The target is the C-terminal domain-containing protein annotated as putative tail fiber protein gp53-like, from Leptotrichia; tail fibers are the parts many phages use to recognize their hosts. Target sequence: MGNNYVELPSGLIIQWGENYFEGLSDVPGSTLIKNINFPKIFKQRCINVQISGNYNYSDESLEVILNSSSLTKNSFTLQVMRQRGGGGDKGGFFWQAIGF
The binder was a 91-residue helical miniprotein. Starting design: DELRAFAAVIASSKGEDRKAVRGFPNYLQLYAFLKESKSKKERRELARELRSRESSVERMRRLYRKRGSPPSFVDRMAAEIRREVERALSS

In silico complex, binder last:
Amino acid sequence: MGNNYVELPSGLIIQWGENYFEGLSDVPGSTLIKNINFPKIFKQRCINVQISGNYNYSDESLEVILNSSSLTKNSFTLQVMRQRGGGGDKGGFFWQAIGF
Amino acid sequence: DELRAFAAVIASSKGEDRKAVRGFPNYLQLYAFLKESKSKKERRELARELRSRESSVERMRRLYRKRGSPPSFVDRMAAEIRREVERALSS
């Protein structure tokens, strides 16, 4: 039943989740773009998003890049880049967002 | 406008300030998890982790002072969190 967000007395809203990607090319330098919607739309703005990987799905040197210019009231965009060939085309990640 | 000021502090970080700007949101995330947790064991674990990361609060306070701003927002959040940490560890 959890909402994956909390509103603090200050007015800050903290949100979090776990999401996945599939179909990342095996070619080094390849990228995959994933847009993630927040459980709750921020009233004014998203201040910050932080990402961490879920190693159960990723077994290669992948780079996960948050494009900070992609932060909106309702979403953020994740870029995953293949660093080295080989390994799986799938991965997971945990994220947290803070805003108001 | 305290929230807009906080947003500006986060957005304007450079070099050495990155530790404060990354650390304080992580500290707030742990607090959010504490507020949502119903497990006594989990609450104690989260409270201990929050206590161990109070340096994140001091770094953010220092960043506010460096910018010529009073850290009243940071102090108020820290006081709220400390109260909940003490409650979780004492009960």
The structures and the outcomes below were all computed, and no affinity was measured.

In its modelled pose, the starting design laid three of its helices against the target. Helix 1 placed leucine 3, arginine 4, phenylalanine 6, alanine 7 and isoleucine 10 over the target's Gly11, Leu12, Ile47, Asn48 and Phe100. Helix 2 ran across the target's strands: Asn26 and Gln29 hydrogen-bonded to the target's Gln50 and Gln96, the backbone of Arg22 hydrogen-bonded to Gln50, and Tyr31, Ala32, Phe33, Lys35 and Glu36 covered the target's Val6, Leu8, Ile14 and Trp16. Helix 4 touched the loop at Pro9 and Ser10 through Phe73 and Glu80. Much of the target's surface here is nonpolar, dotted with polar side chains.

The first variant carried phenylalanine 33 to tyrosine and lysine 35 to leucine, both on helix 2. Phe33 had lain against the target's Trp16, and Lys35 against Val6 and Leu8. With these two substitutions, the binder was predicted to bind more tightly, and both were carried forward. Tyr33 still covered Trp16, while Leu35 only grazed Val6 and Leu8; Met77 on helix 4 now met Leu8. Perhaps losing a charge beside nonpolar residues helped, though the pair was not separated.

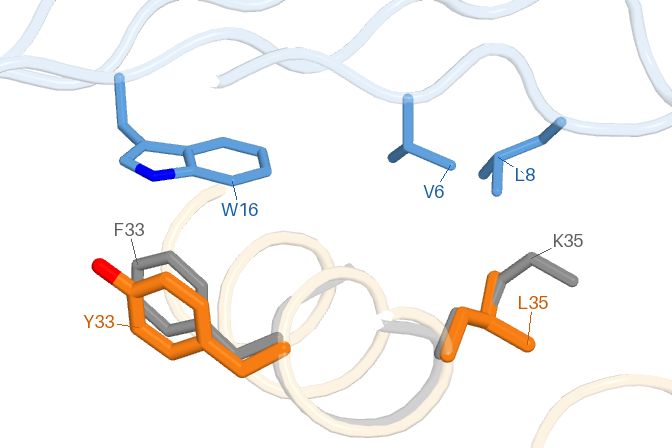
Lysine 35 to leucine and phenylalanine 33 to tyrosine near the target's Val6, Leu8 and Trp16, with the old side chains in gray, the new ones in orange and the target's residues in blue. Here and below, any dashes link polar atoms that lie close in one sampled model; the text goes by what most predictions agree on, which may be fewer bonds.

The second variant combined arginine 22 to glutamine with phenylalanine 73 to tyrosine. In the parent sequence, the backbone of Arg22 hydrogen-bonded to the target's Gln50, and Phe73 made light contact with Ser10 and Leu12. For the binder in complex with the target, this was predicted to be a strongly affinity-reducing change, and the parent sequence stayed. Gln22 kept the backbone bond and added a side-chain one to Asn48, and Tyr73 sat more firmly on Ser10 and Leu12. Elsewhere, however, Arg4 lost Phe100, Phe6 lost Ile47 and Ala32 lost Ile14. Those lost nonpolar contacts may have outweighed the polar gains.

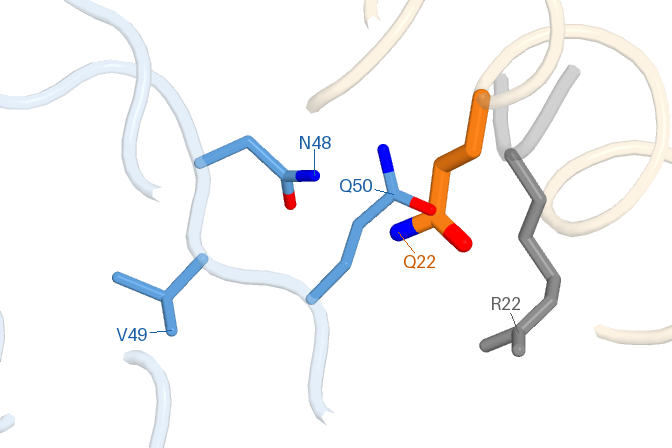
Arginine 22 to glutamine beside the target's Asn48, Val49 and Gln50.

Next came glutamine 29 to glutamate, tyrosine 33 to glutamate and glutamate 80 to valine. Gln29 had rested on the target's Trp16 and Gln96, Tyr33 on Trp16, and Glu80 on Pro9. A quick pass on this trio suggested that it would hurt predicted binding badly, so none was kept. The variant could not be placed reliably on the target, so its new contacts cannot be read. A plausible inference is that two added negative charges suited the nonpolar ring of Trp16 poorly.

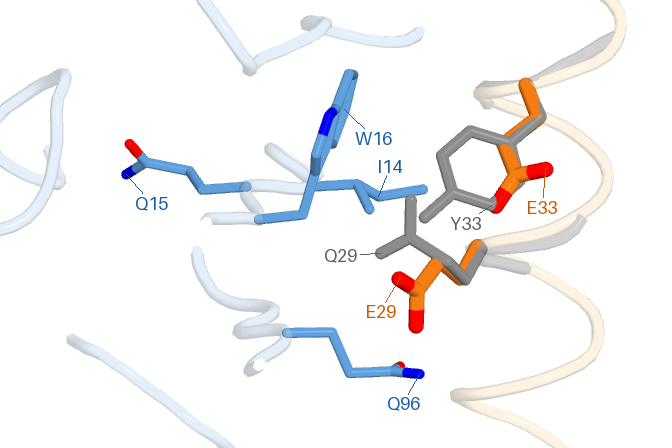
Glutamine 29 to glutamate and tyrosine 33 to glutamate, laid onto the earlier design's pose near the target's Ile14, Gln15, Trp16 and Gln96.

Another variant had phenylalanine 6 to leucine, glutamate 36 to lysine and methionine 77 to arginine. In the parent sequence, Phe6 filled a nonpolar patch of the target's Leu12, Ile47 and Ile98, Glu36 lay against Trp16, and Met77 met Leu8. As long as these three were included, the binder was predicted to fall far short of the parent sequence, which remained in place. Again the pose was too uncertain to show replacement contacts. A charged arginine facing Leu8 is one likely cost, but the three effects cannot be separated.

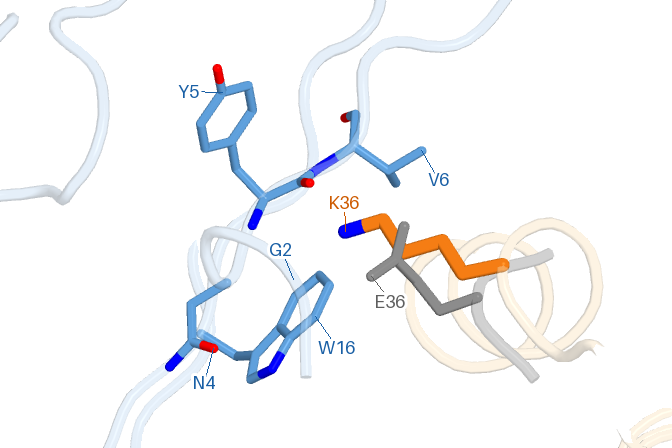
Glutamate 36 to lysine, laid onto the earlier design's pose near the target's Gly2, Asn4, Tyr5, Val6 and Trp16.

Arginine 4 to asparagine, isoleucine 10 to glycine and glutamate 80 to lysine were then tried together. Arg4 had covered the target's Phe100, Ile10 had covered Ile47 and Asn48, and Glu80 had touched Pro9. Judged against the parent sequence, this variant's predicted hold on the target was much looser, and it was set aside. No dependable set of new contacts emerged. Glycine has no side chain with which to cover Ile47, which may account for part of the loss.

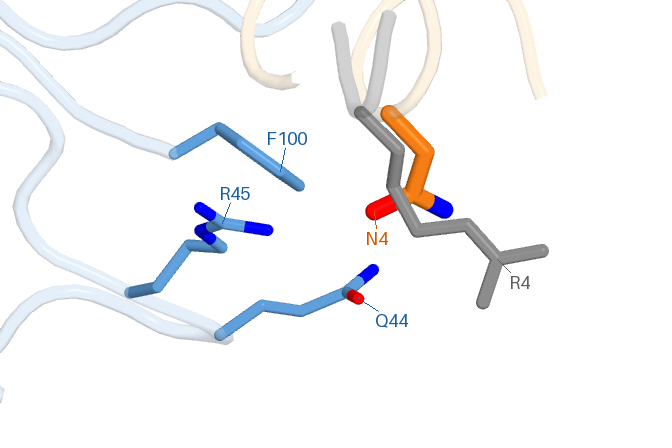
Arginine 4 to asparagine beside the target's Gln44, Arg45 and Phe100.

The following variant paired glutamine 29 to leucine with glutamate 36 to glutamine. Gln29 had rested on the target's Trp16 and Gln96, and Glu36 on Trp16. With both substitutions, the binder was expected to bind more tightly, and the pair became part of the parent sequence. Leu29 kept the contacts of the old glutamine. The side chain of Gln36 hydrogen-bonded to the backbone of Asn3 and Tyr5 while lying against Val6 and Trp16, and Ala32 also reached Trp16. The new hydrogen bonds at position 36 are a likely contributor, although leucine 29 arrived at the same time.

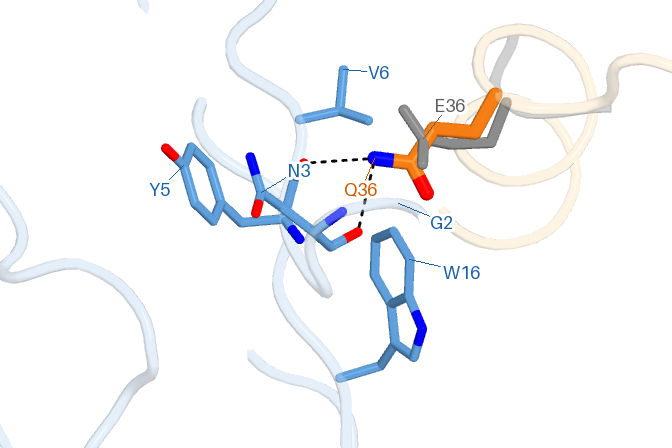
Glutamate 36 to glutamine beside the target's Gly2, Asn3, Tyr5, Val6 and Trp16.

Leucine 28 to phenylalanine, glutamine 36 to isoleucine and phenylalanine 73 to tryptophan made up the next variant. Leu28 had brushed the target's Leu12 and Ile14, Gln36 had held the backbone of Asn3 and Tyr5, and Phe73 had brushed Ser10 and Leu12. For the binder in complex with the target, this was predicted to be a severely affinity-reducing change, and the parent sequence was retained. The pose was unreliable, so new contacts cannot be described. Isoleucine's side chain cannot form hydrogen bonds, so the loss of those made by Gln36 is a reasonable suspect.

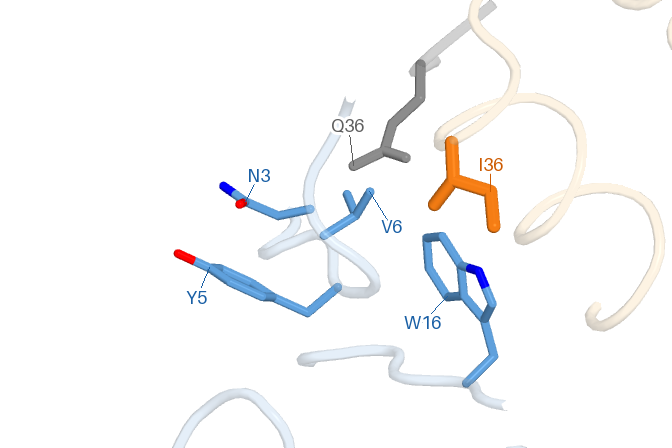
Glutamine 36 to isoleucine, laid onto the earlier design's pose near the target's Asn3, Tyr5, Val6 and Trp16.

Phenylalanine at position 28 returned in a variant with asparagine 26 to serine. Asn26 had hydrogen-bonded to the target's Gln50 and Gln96; Leu28 had grazed Leu12 and Ile14. A quick pass on the pair suggested much poorer predicted binding, and neither was kept. Ser26 held on to Gln96 but lost Gln50, although the backbone of Val21 now bonded to Gln50. Phe28 covered Leu12, Ile14 and Ile98 more fully, yet Met77 lost Leu8. The smaller serine's lost bond may have mattered, but the contacts do not fully explain so large a drop.

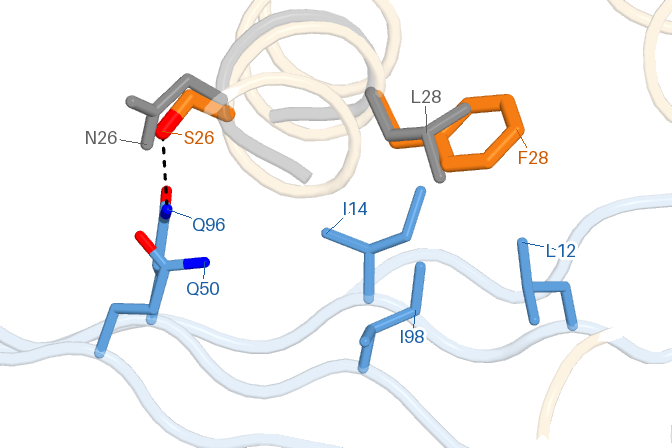
Leucine 28 to phenylalanine and asparagine 26 to serine near the target's Leu12, Ile14, Gln50, Gln96 and Ile98.

Aspartate 1 to serine, proline 25 to serine and tyrosine 33 to phenylalanine came next. Asp1, in a terminal loop, had no lasting contact with the target; Pro25 had covered Gln50 and Ile98, and Tyr33 had covered Trp16. As long as the three were included, the binder was predicted to outbind the parent sequence, and all were carried forward. Phe33, the starting residue at that position, still lay against Trp16. Ser25 touched Asn48, Gln50, Gln96 and Ile98 only lightly, while Arg18 gained a hydrogen bond to Asn48 and Phe73 settled on Leu12. These gains fit the result, but do not show which substitution was responsible.

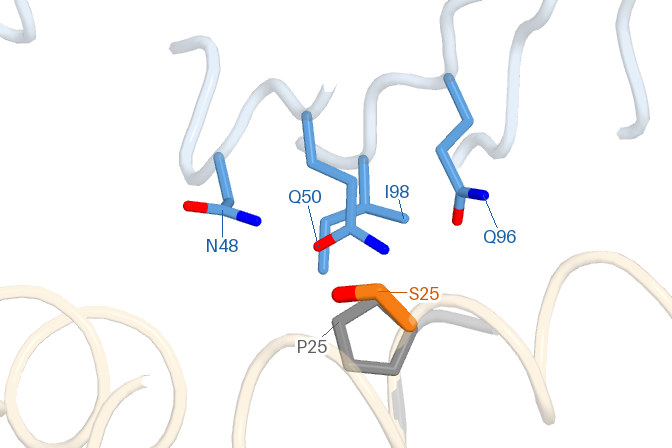
Proline 25 to serine near the target's Asn48, Gln50, Gln96 and Ile98.

Alanine 7 to glutamine was combined with phenylalanine 33 to alanine. Ala7, on helix 1, had sat against the target's Ile47, and Phe33 against Trp16. Judged against the parent sequence, this variant's predicted hold was looser, and it was not kept. Gln7 hydrogen-bonded to Arg45 and covered both Arg45 and Ile47, but Ala33 had no steady contact with the target. The likeliest cost was the lost aromatic contact with Trp16.

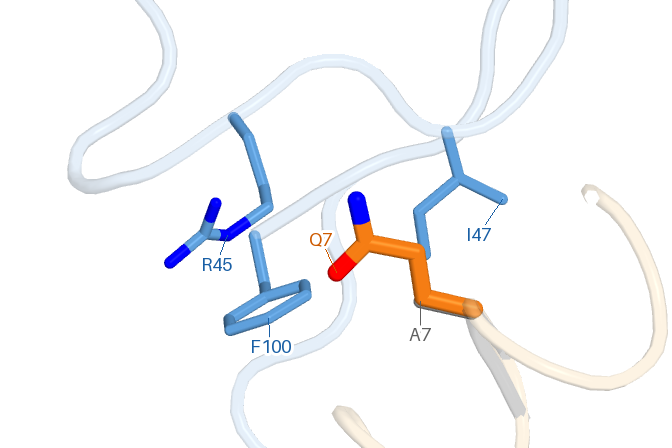
Alanine 7 to glutamine near the target's Arg45, Ile47 and Phe100.

A further variant held arginine 18 to tryptophan, leucine 28 to methionine and phenylalanine 33 to methionine. Arg18 had hydrogen-bonded to the target's Asn48, Leu28 had lain on Ile98, and Phe33 on Trp16. With these substitutions, the binder was expected to bind less tightly, and the parent sequence held its place. Trp18 covered Asn48 without the hydrogen bond, Met28 shifted to Leu12, and Met33 met Trp16 only weakly. Arg22 lost its bonds to Gln50 and the backbone of Ile51, and Asn26 lost Gln50, though Ser25 gained a bond there. The net loss of hydrogen bonds probably contributed.

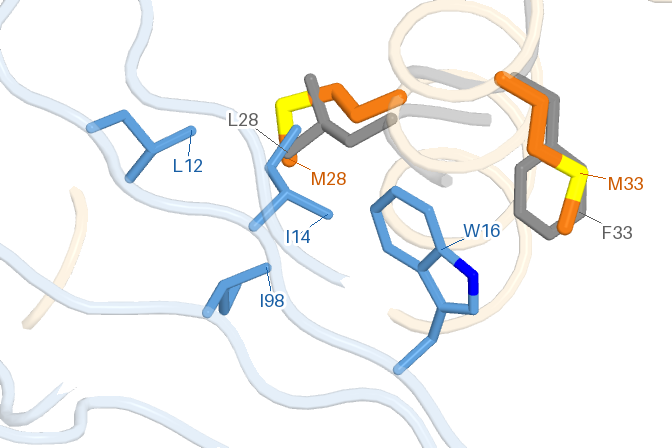
Leucine 28 to methionine and phenylalanine 33 to methionine near the target's Leu12, Ile14, Trp16 and Ile98.

Alanine 7 to leucine and phenylalanine 33 to isoleucine were also tested together. The old residues had covered the target's Ile47 and Trp16, respectively. For the binder in complex with the target, this was predicted to be a strongly affinity-reducing change, and it was dropped. Leu7 reached Ile47 and Phe100, and Ile33 still met Trp16; Ile10 gained Ile98 and Phe73 gained Ser10. Meanwhile Leu3 lost Phe100, and Phe6 lost both Ile47 and Ile98. The bulkier leucine may have crowded out its neighbors on helix 1.

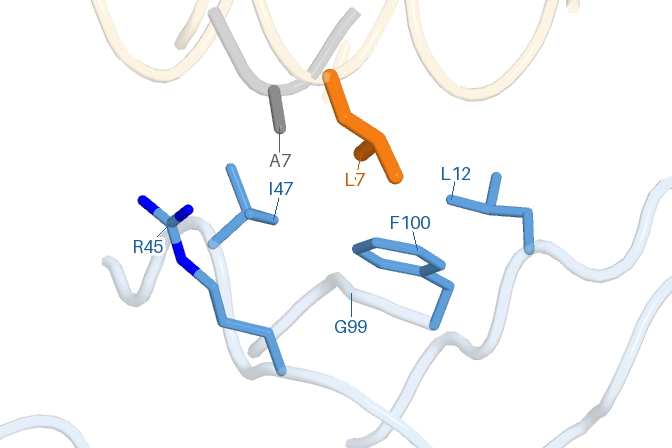
Alanine 7 to leucine near the target's Leu12, Arg45, Ile47, Gly99 and Phe100.

Arginine 4 to glutamate and methionine 77 to glutamine formed another pair. Arg4 had lain on the target's Phe100, and Met77 on Leu8. A quick pass on the two suggested roughly unchanged predicted binding, so the parent sequence was left as it was. Glu4 formed a salt bridge with Arg45 while still covering Phe100, whereas Gln77 made only slight contact with Leu8 and Ser10. Phe73 gained Ser10 and Glu80 gained Pro9. The favorable charge pairing may have offset the weaker contact at Leu8.

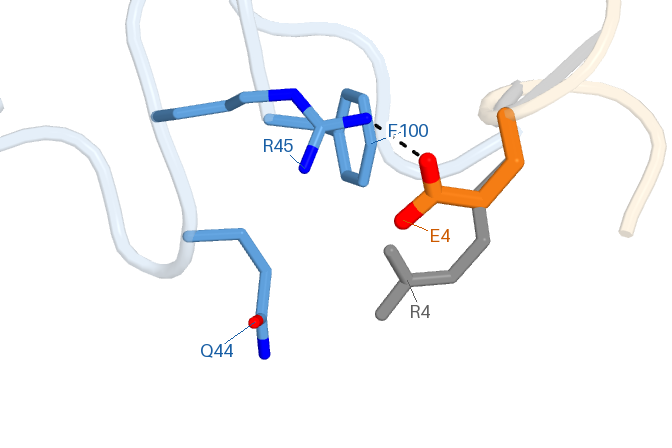
Arginine 4 to glutamate near the target's Gln44, Arg45 and Phe100.

On helix 2, leucine 29 to methionine was joined by alanine 32 to tyrosine. Leu29 had covered the target's Trp16 and Gln96, and Ala32 had fitted against Val6, Ile14 and Trp16. As long as both were included, the binder was predicted to underperform the parent sequence by a wide margin, and neither was retained. Met29 kept Trp16 but lost Gln96; Tyr32 kept Val6 and Trp16 but lost Ile14. Arg22 lost its bonds to Gln50 and the backbone of Ile51, and Tyr31 lost Leu8. Tyrosine's bulk, where alanine had fitted, may have disturbed the helix's placement.

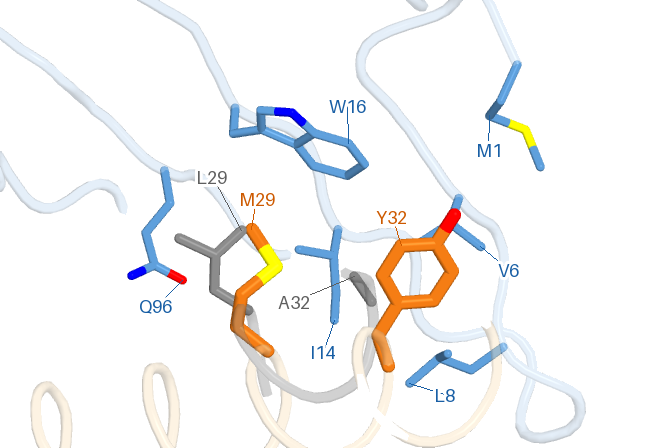
Alanine 32 to tyrosine and leucine 29 to methionine near the target's Met1, Val6, Leu8, Ile14, Trp16 and Gln96.

Isoleucine 10 to leucine and leucine 29 to valine were paired next. Ile10 had covered the target's Ile47 and Asn48, and Leu29 had covered Trp16 and Gln96. Judged against the parent sequence, the variant's predicted hold was looser, and it was rejected. Leu10 kept only Ile47, and Val29 met Ile14 and Gln96 but no longer Trp16. Phe6 lost Ile47 and Ile98, and Arg18 lost Asn48, while Phe73 gained Ser10 and Glu80 gained Pro9. Valine's smaller side chain may partly explain the lost contact with Trp16.

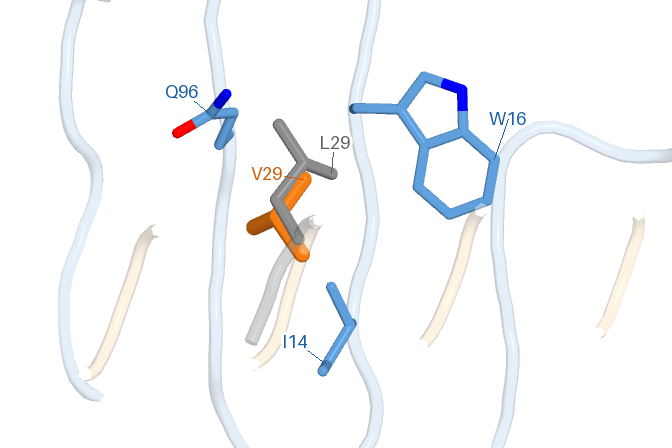
Leucine 29 to valine near the target's Ile14, Trp16 and Gln96.

Phenylalanine 6 to tyrosine, leucine 35 to valine and glutamate 80 to arginine followed. Phe6 had filled the patch of the target's Leu12, Ile47 and Ile98, Leu35 had grazed Val6 and Leu8, and Glu80 had grazed Pro9. With this trio, the binder was expected to bind far less tightly, and the parent sequence stayed. Tyr6 kept only Ile47, Val35 touched Val6 lightly, and Arg80 still grazed Pro9. Ser25 gained a bond to Gln50 as Arg22 lost its own. Tyrosine's polar hydroxyl may have suited that nonpolar patch poorly.

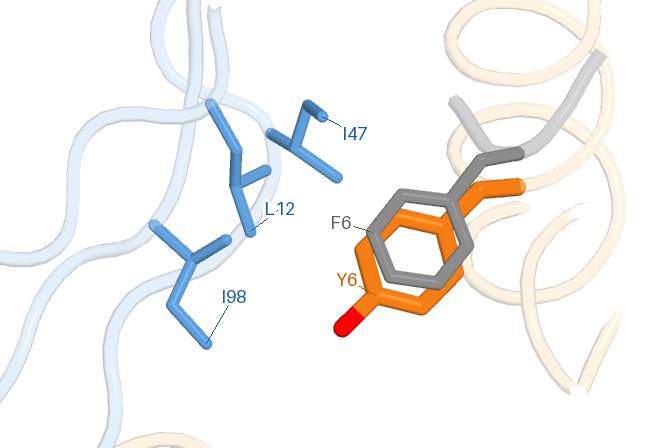
Phenylalanine 6 to tyrosine near the target's Leu12, Ile47 and Ile98.

Serine 25 to aspartate, leucine 28 to methionine and leucine 35 to phenylalanine were combined in another variant. Ser25 had lightly touched the target's Asn48, Gln50, Gln96 and Ile98; Leu28 had covered Ile98, and Leu35 had brushed Val6 and Leu8. For the binder in complex with the target, this was predicted to be a strongly affinity-reducing change, and nothing was carried forward. The binder adopted a different pose: Asp25 hydrogen-bonded to Ser10 and also met Leu8 and Pro9, Met28 grazed Leu12, Ile14 and Ile98, and Phe35 moved to Ile47 and Asn48. With the whole arrangement changed, these contacts do not isolate a cause.

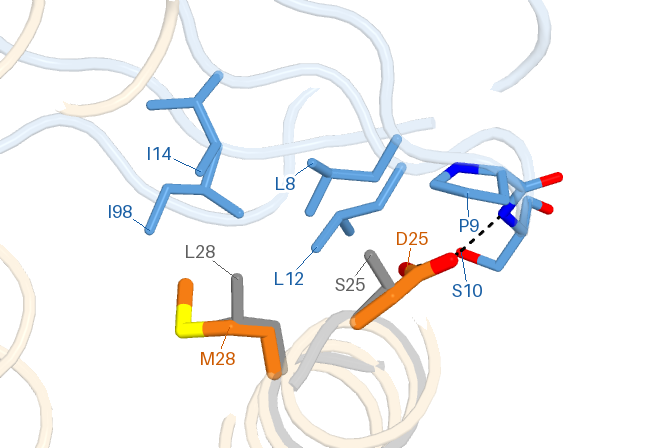
Serine 25 to aspartate and leucine 28 to methionine, with the old binder laid onto the new pose, near the target's Leu8, Pro9, Ser10, Leu12, Ile14 and Ile98.

The last variant changed leucine 3 to methionine and phenylalanine 6 to methionine. Leu3 had covered the target's Gly11, Leu12 and Phe100, and Phe6 had covered Leu12, Ile47 and Ile98. A quick pass on the pair suggested near-neutral predicted binding, and the parent sequence was unchanged. Met3 kept Leu12 and Phe100, Met6 touched its old partners lightly, Phe73 gained Ser10, and Arg4 lost Phe100. Methionine is also nonpolar, which may be why so little changed overall.

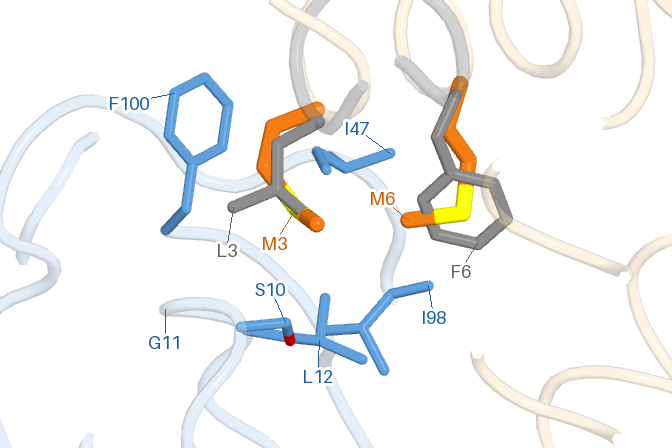
Leucine 3 to methionine and phenylalanine 6 to methionine near the target's Ser10, Gly11, Leu12, Ile47, Ile98 and Phe100.

The overall best was therefore the variant that brought in Ser1, Ser25 and Phe33, on top of the earlier Leu29, Leu35 and Gln36. It was predicted to bind far better than the starting design. Final design: SELRAFAAVIASSKGEDRKAVRGFSNYLLLYAFLLQSKSKKERRELARELRSRESSVERMRRLYRKRGSPPSFVDRMAAEIRREVERALSS

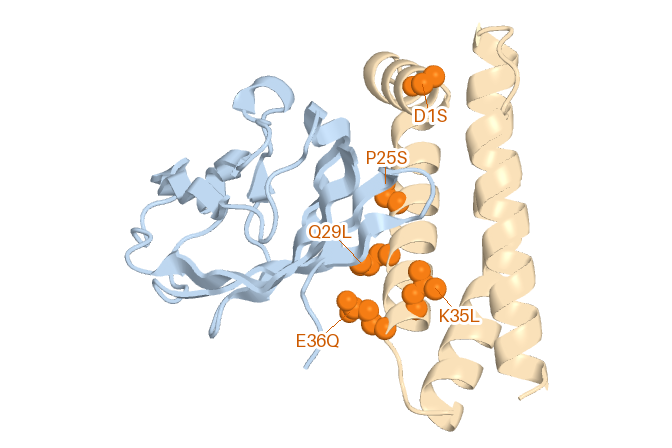
The whole final complex, with the target in pale blue, the binder in pale orange and the side chains that differ from the start as orange spheres.

Every variant carried more than one substitution, so the lessons describe what the predictions favor, not proven single effects. On helix 1, they favor nonpolar side chains at 3, 6 and 10 over the target's Leu12, Ile47, Ile98 and Phe100, with a small alanine at 7. Methionine was tolerated at 3 and 6 together, while position 4 accepted glutamate as well as arginine.

On helix 2, an aromatic residue at 33 suits Trp16: phenylalanine and tyrosine both appeared in improved designs, whereas alanine, methionine, isoleucine and glutamate appeared only in weaker ones. Leucine is favored at 29 and 35, and alanine at 32. Glutamine at 36 can pair with the backbone of Asn3 and Tyr5 while covering Val6 and Trp16. Asn26, Arg22 and Arg18 supply hydrogen bonds around Gln50, Gln96, Ile51 and Asn48, and are best kept. Leucine remains the safer choice at 28, since phenylalanine and methionine there came only with predicted losses.

On helix 4, Phe73 and Met77 add nonpolar contacts to Leu12 and Leu8, though glutamine at 77 was tolerated alongside glutamate 4. The predictions advise against new charges facing Trp16 or Leu8, extra bulk at 7 or 32, and trading away helix 2's hydrogen bonds for a little more nonpolar contact.